Single-residue variants of a minibinder against a rhodanese-related sulfurtransferase

The target is a rhodanese-related sulfurtransferase from Burkholderiaceae.

Target sequence: MIDSLTALQRWYESRCDGVWEHAHGIEVVTLDNPGWKVKLDGATSGKVIDLSIERNESDWISVRATSAEFTGYGGPGNLQELLLLAVEWIDWRATNDEGQSDR

Starting binder sequence: SDEAALRLIRGELSEEEFDAFVATPEGKEKMLRGVRRQARIMGNSPAVREFAAEVAGVSGLPAAEISLETMRELHRKQLELQAAWEAQQ

In silico complex, binder last:
Amino acid sequence: MIDSLTALQRWYESRCDGVWEHAHGIEVVTLDNPGWKVKLDGATSGKVIDLSIERNESDWISVRATSAEFTGYGGPGNLQELLLLAVEWIDWRATNDEGQSDR
Amino acid sequence: SDEAALRLIRGELSEEEFDAFVATPEGKEKMLRGVRRQARIMGNSPAVREFAAEVAGVSGLPAAEISLETMRELHRKQLELQAAWEAQQ
């Protein structure tokens, strides 16, 4: 949980250069049916994902990701799972806190 | 078939591919689950809520009792709602 938040924060920070963040970033919003949407964009080497899981009406995941964009949807209890998938979408190095993200 | 179910939701199947997919009880059940999930994504407008309720009602029937015509009509409605939703993205 904390690791996912830290990884996403560092990825965003590492991408910001005064230009990129005007058109790209991270979006986490609620759905009114209910649920979550998690969107990341502006990457170049993201993991391709095409995933649909239905556990029940309130516990479900739908993710489509290209190398440039991650879009995930899920039930009201699925925020953590969506964030973990988003971390998998960014590269492995972005999830390791070894000081590679100096910026 | 899971790939075919995703293509179905995206409107990527031909009419022949669609009919073949929903010819089995398993295919009908997969389509109904996928359409219901897509309705959750599209939001809570009156049209989407009415459609989701219709899908839930049909999903309560044995697959053998659900006609091909019913499956085609639900799919057409899903694609219409999805196109309207995508136009607002």

All structures and binding outcomes described here are computed predictions, and none has been measured in an experiment.

Trial 1 makes the swap I41M in helix 3 of the binder, where isoleucine rests against target W60 and Y73. The variant ranks lower than the starting design, which remains the parent sequence. It cannot be placed on the target with confidence, so its contacts are unknown. Flexible methionine may fit these aromatic rings less well than the shorter, branched isoleucine.

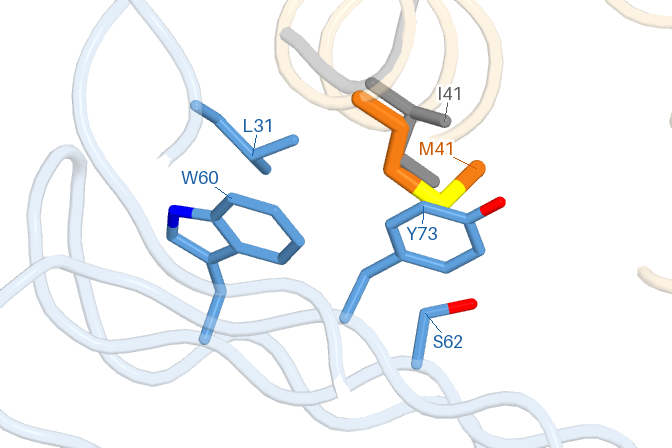
I41M near target L31, W60, S62 and Y73, with the old side chain in gray, the new one in orange and target residues in blue. Throughout, dashed lines are the polar contacts of just the one model drawn; the discussion ignores those that don't recur across predictions.

Trial 2 tests G43L, at a binder loop glycine whose backbone hydrogen bonds to target N33. Predicted affinity decreases. No reliable bound arrangement emerges, possibly because the loop needs a backbone shape that favors glycine or has no room for a leucine.

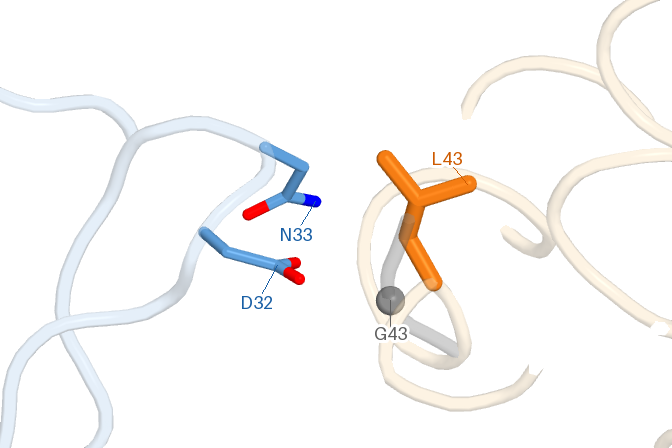
G43L beside target D32 and N33.

In trial 3, R36L replaces a helix 3 arginine that forms a salt bridge with target E57. The variant is expected to be a weaker binder. Its position on the target is uncertain, but leucine cannot pair with a carboxylate, making the loss of charge a likely cause.

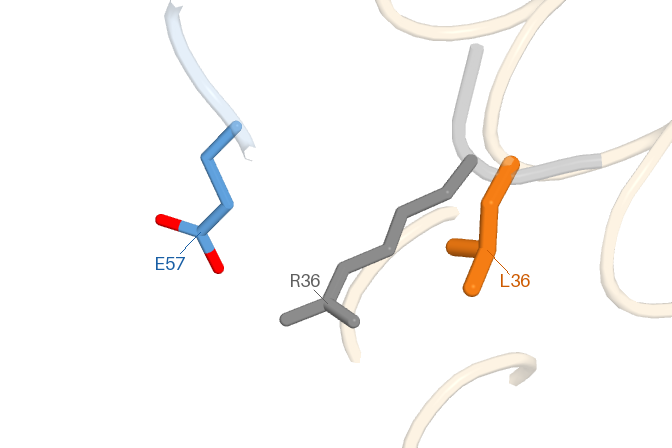
R36L with target E57.

Trial 4 introduces L6N in helix 1, where leucine only grazes the target strand residues D50 and S52. Predicted affinity increases greatly, and the variant becomes the parent sequence. Binder N6 hydrogen bonds to both residues and lies against D50. A small amide probably suits this polar patch because it supplies hydrogen-bonding partners that a hydrocarbon side chain cannot.

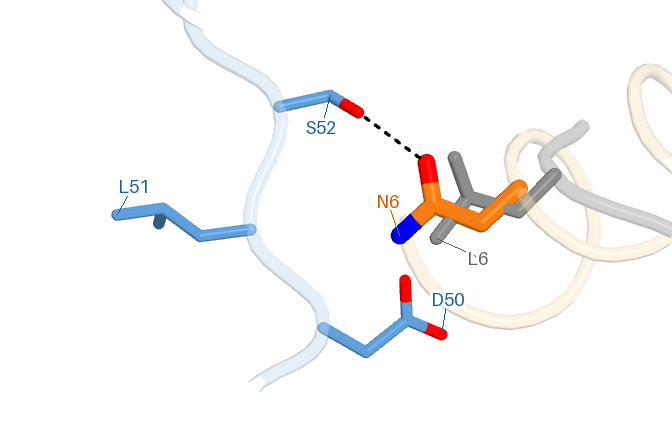
L6N alongside target D50, L51 and S52.

Trial 5, I41V, shortens the binder side chain that meets target W60 and Y73 by one carbon. It ranks lower than the parent sequence. Valine still touches both rings, so no lost partner explains the result, although it may fill the space beside them less completely.

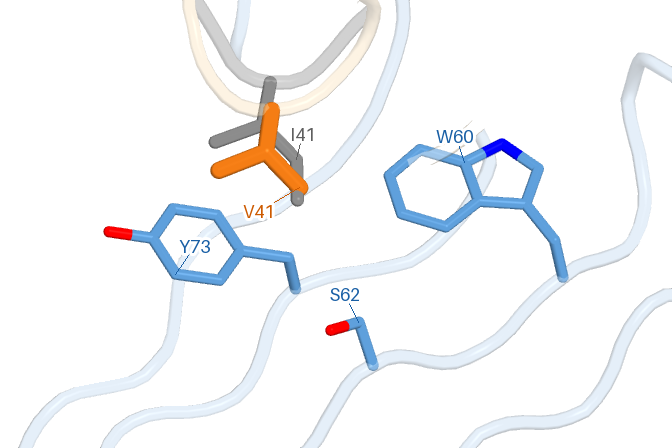
I41V with target W60, S62 and Y73.

Trial 6 makes R10M in helix 1. The arginine forms a salt bridge with target D50 and lies against target R64, despite their shared positive charge. The swap is predicted to impair binding severely. Methionine retains only a glancing contact with R64, which suggests that the attraction to D50 is worth more than any relief from repulsion.

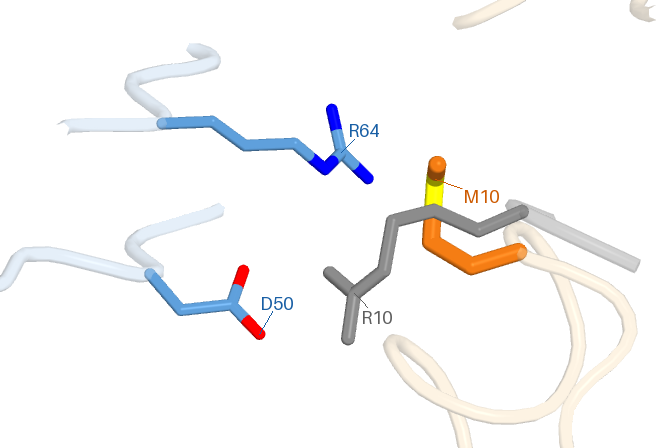
R10M near target D50 and R64.

Trial 7 tests R40L in helix 3. This arginine forms a salt bridge with target E54, rests against target E57 and W60, and hydrogen bonds through its backbone to target N33. The variant ranks far lower. Leucine keeps the backbone bond and touches N33 and W60, but leaves both glutamates. Nonpolar contact appears to be a poor substitute for engaging this acidic patch.

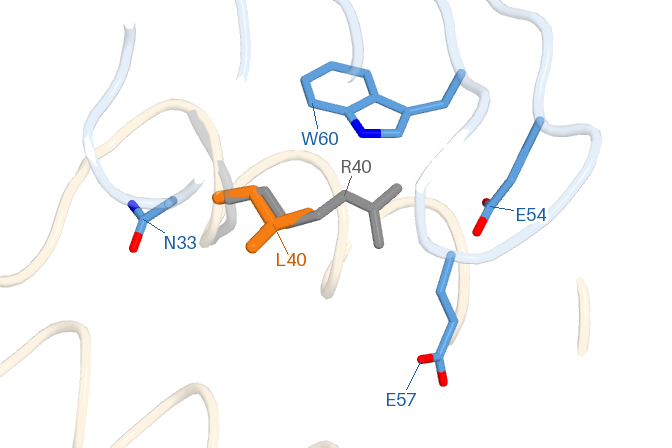
R40L among target N33, E54, E57 and W60.

In trial 8, R40M puts a long, unbranched, neutral side chain in place of the arginine that reaches target E54, E57 and W60. Predicted affinity decreases sharply. The modelled complex is too uncertain for contacts to be assigned, but length and flexibility alone seem insufficient here.

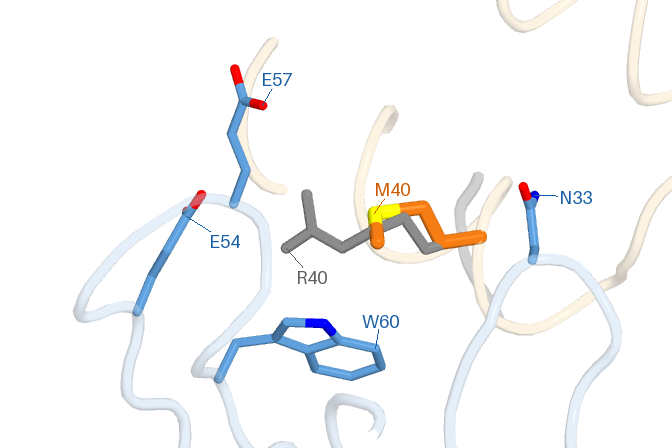
R40M with target N33, E54, E57 and W60.

Trial 9, R40H, exchanges the same partner of target E54 for an imidazole ring. This variant is expected to be a much weaker binder. Histidine touches target W60 and hydrogen bonds to the backbone of target N33. Elsewhere, binder S1 gains contact with target L51, and the backbone of binder A39 bonds to N33. These additions apparently cannot offset the salt bridge that the short, mostly neutral histidine fails to make.

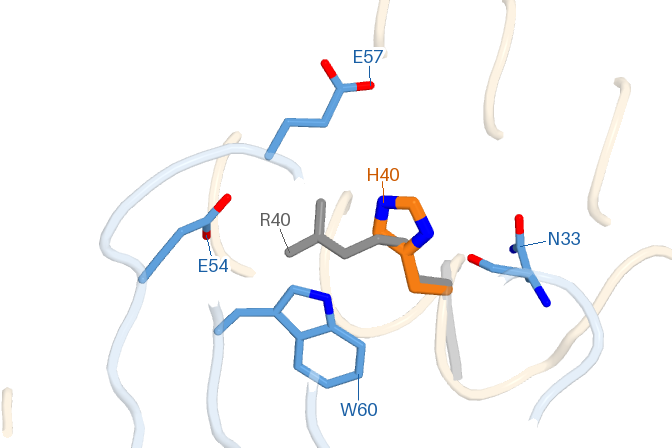
R40H beside target N33, E54, E57 and W60.

Trial 10 uses R36D to reverse the charge of the binder residue paired with target E57. It ranks far below the parent sequence. Aspartate makes no persistent contact with the target and may be repelled by its acidic surface. Together with R36L, this points to a preference for positive charge at position 36.

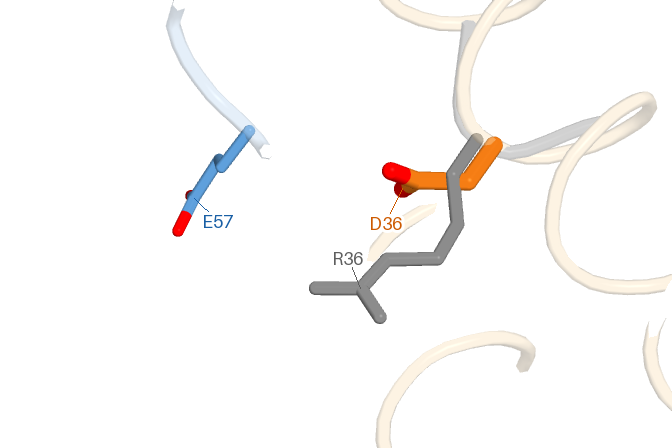
R36D near target E57.

Trial 11 makes R10K, placing a different basic residue where arginine meets target D50 and R64. Predicted affinity decreases. Lysine preserves the salt bridge and the contact with R64, but binder N6 loses both its hydrogen bond to D50 and its packing there. Arginine may therefore support an arrangement in which both binder residues engage the same aspartate.

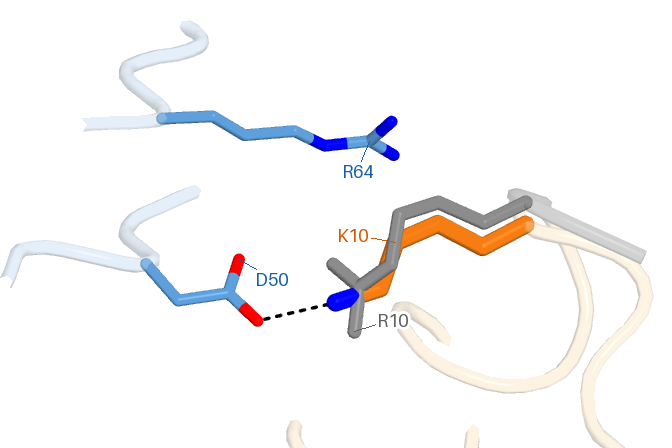
R10K with target D50 and R64.

Trial 12 applies the same exchange, R40K, to the arginine contacting target N33, E54, E57 and W60. The swap is predicted to impair binding, though less than the neutral replacements tried so far. Lysine keeps the N33 and W60 contacts, forms salt bridges with both glutamates and hydrogen bonds to the E57 backbone. These contacts do not explain the decline; perhaps the flat guanidinium group of arginine fits better than an amine.

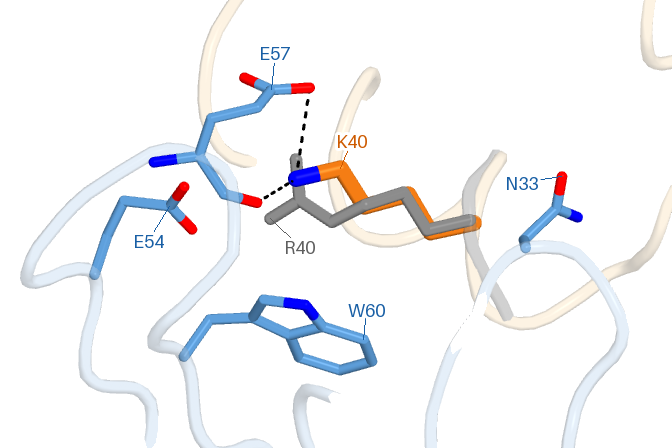
R40K among target N33, E54, E57 and W60.

In trial 13, I41L moves the branch point of the side chain lying against target W60 and Y73 without changing its size. The variant ranks far lower, and no dependable binding geometry is obtained. Since methionine, valine and leucine all fall short of isoleucine, this site probably selects for shape as well as hydrophobicity.

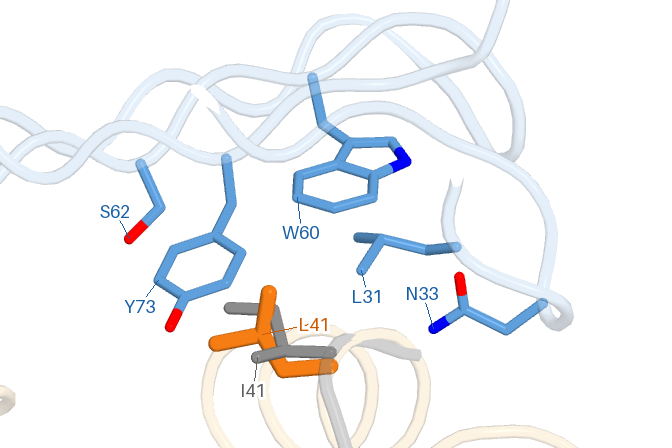
I41L with target L31, N33, W60, S62 and Y73.

Trial 14, R40A, trims to a methyl group the side chain that spans target E54, E57 and W60. Predicted affinity decreases steeply. The binder's placement is unresolved, but alanine would be expected to give up both the salt bridge and most of the packing.

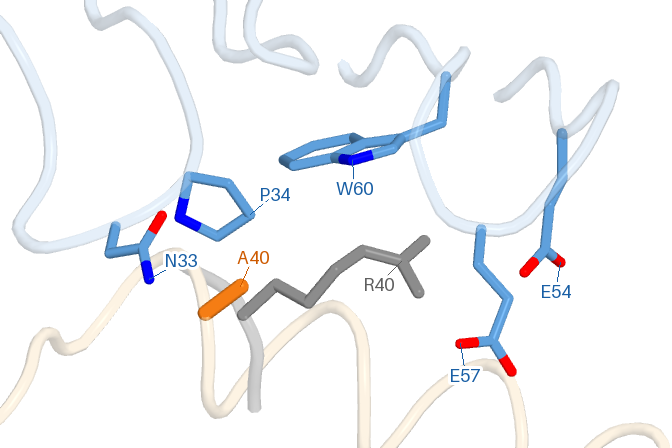
R40A near target N33, P34, E54, E57 and W60.

Trial 15 tests R40V, setting a compact, branched residue where arginine pairs with target E54 and leans on target W60. A much weaker binder is expected, and again there is no trustworthy model of the complex. Valine lacks both the charge and the reach of arginine, and its low helix propensity may add to the cost.

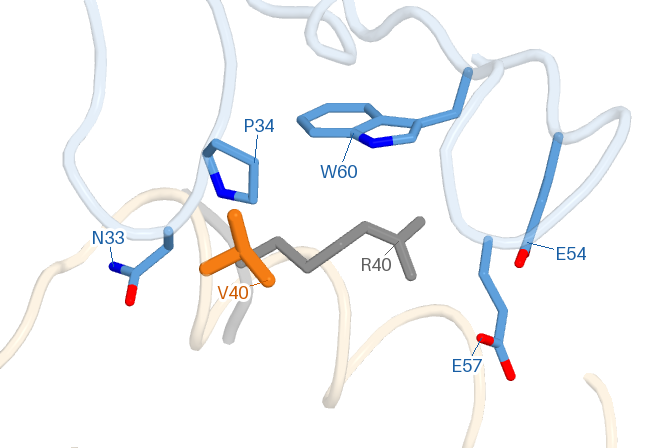
R40V beside target N33, P34, E54, E57 and W60.

Trial 16 makes N44D in the binder loop after helix 3. In the parent sequence, this asparagine sits against target D32 and hydrogen bonds to the D32 backbone and to target N33. The variant ranks lower. Aspartate is left with only a hydrogen bond from its own backbone to D32. The likely reason is that it lacks the amide donor of asparagine and brings a negative charge close to another.

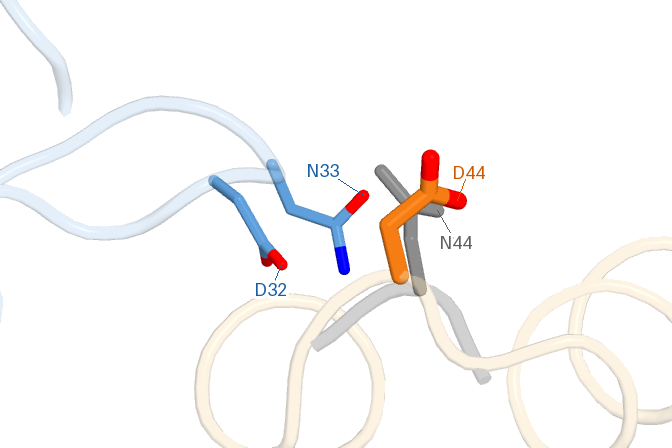
N44D with target D32 and N33.

Trial 17 introduces R37I in helix 3, where arginine forms a salt bridge with target E54 and contacts target W60. The swap is predicted to improve binding greatly, and it joins L6N in the parent sequence. Isoleucine keeps the W60 contact while its neighbors rearrange. Binder R36 switches from target E57 to E54, and binder R40 gains a hydrogen bond to the E57 backbone. The bonds from binder N6 to target S52 and from the R40 backbone to target N33 are lost. A branched hydrocarbon plausibly suits the tryptophan better, and the charge may be dispensable because R36 and R40 can serve E54.

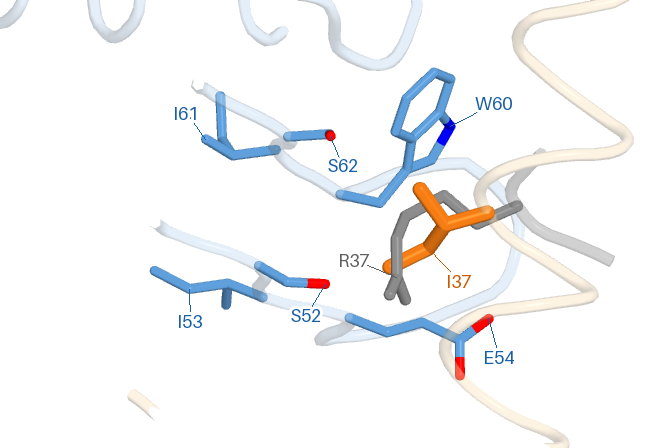
R37I among target S52, I53, E54, W60, I61 and S62.

Trial 18 tests W85L in helix 5, where the binder's tryptophan just brushes target Y73. Predicted affinity decreases. Leucine has no lasting contact with the target, and binder N44 no longer rests against target N33. The large ring may help position nearby parts of the binder, although the contacts alone do not establish this.

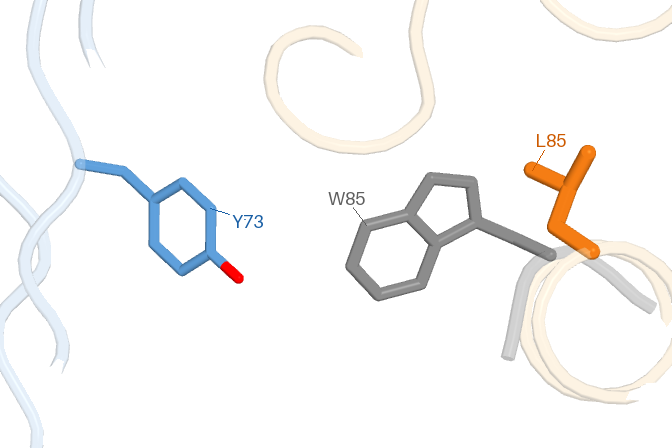
W85L near target Y73.

In trial 19, I37N puts a polar amide in place of the isoleucine lying on target W60. The variant ranks lower than the parent sequence. Asparagine still touches W60 and adds hydrogen bonds to target S52 and the backbone of target I53, but binder N44 loses its backbone bond and packing with target D32. The new bonds may not repay that loss and the cost of removing water from an amide.

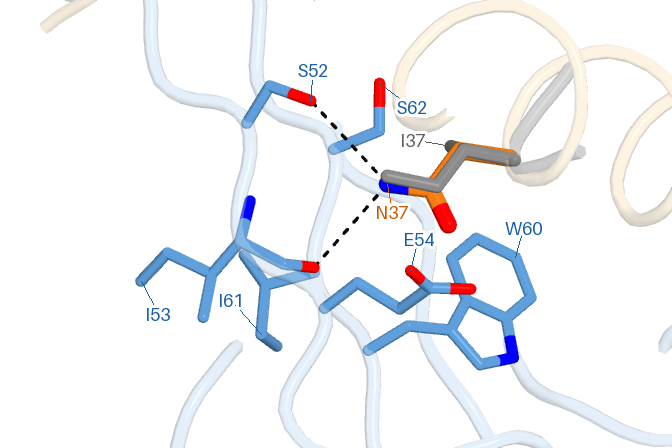
I37N with target S52, I53, E54, W60, I61 and S62.

The best design overall is L6N/R37I, which ranks far higher than the starting design and has a confidently predicted interface.

Final binder sequence: SDEAANRLIRGELSEEEFDAFVATPEGKEKMLRGVRIQARIMGNSPAVREFAAEVAGVSGLPAAEISLETMRELHRKQLELQAAWEAQQ

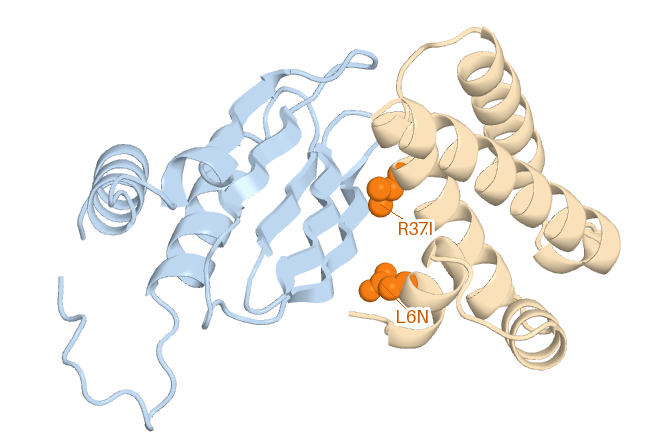
The final complex, with the target in pale blue, the binder in pale orange and the side chains changed by L6N/R37I as orange spheres.

Against this target, the predictions favor a helix that covers an aromatic patch with closely fitting hydrophobic residues and meets the adjacent glutamates with arginines. Binder I37 lies on target W60, and binder I41 on both W60 and Y73. Isoleucine is preferred to arginine or asparagine at position 37, and even to its close relatives at position 41. Binder R36 and R40 form salt bridges with target E54, against which binder R33 also rests, and R40 further engages target E57 and W60. Position 40 is best kept as arginine, since lysine ranks lower and every neutral replacement tested ranks far lower. Leucine and aspartate are disfavored at position 36.

On either side of this core, the predictions favor polar contacts. In helix 1, asparagine at position 6 and arginine at position 10 share target D50, and the nonpolar residues examined at those sites rank far lower. In the binder loop, N44 meets target D32 and N33 and is better left as a neutral amide than made acidic. Replacing binder G43 or W85 with leucine is also best avoided, as each swap lowers predicted affinity even though neither residue makes much direct contact with the target.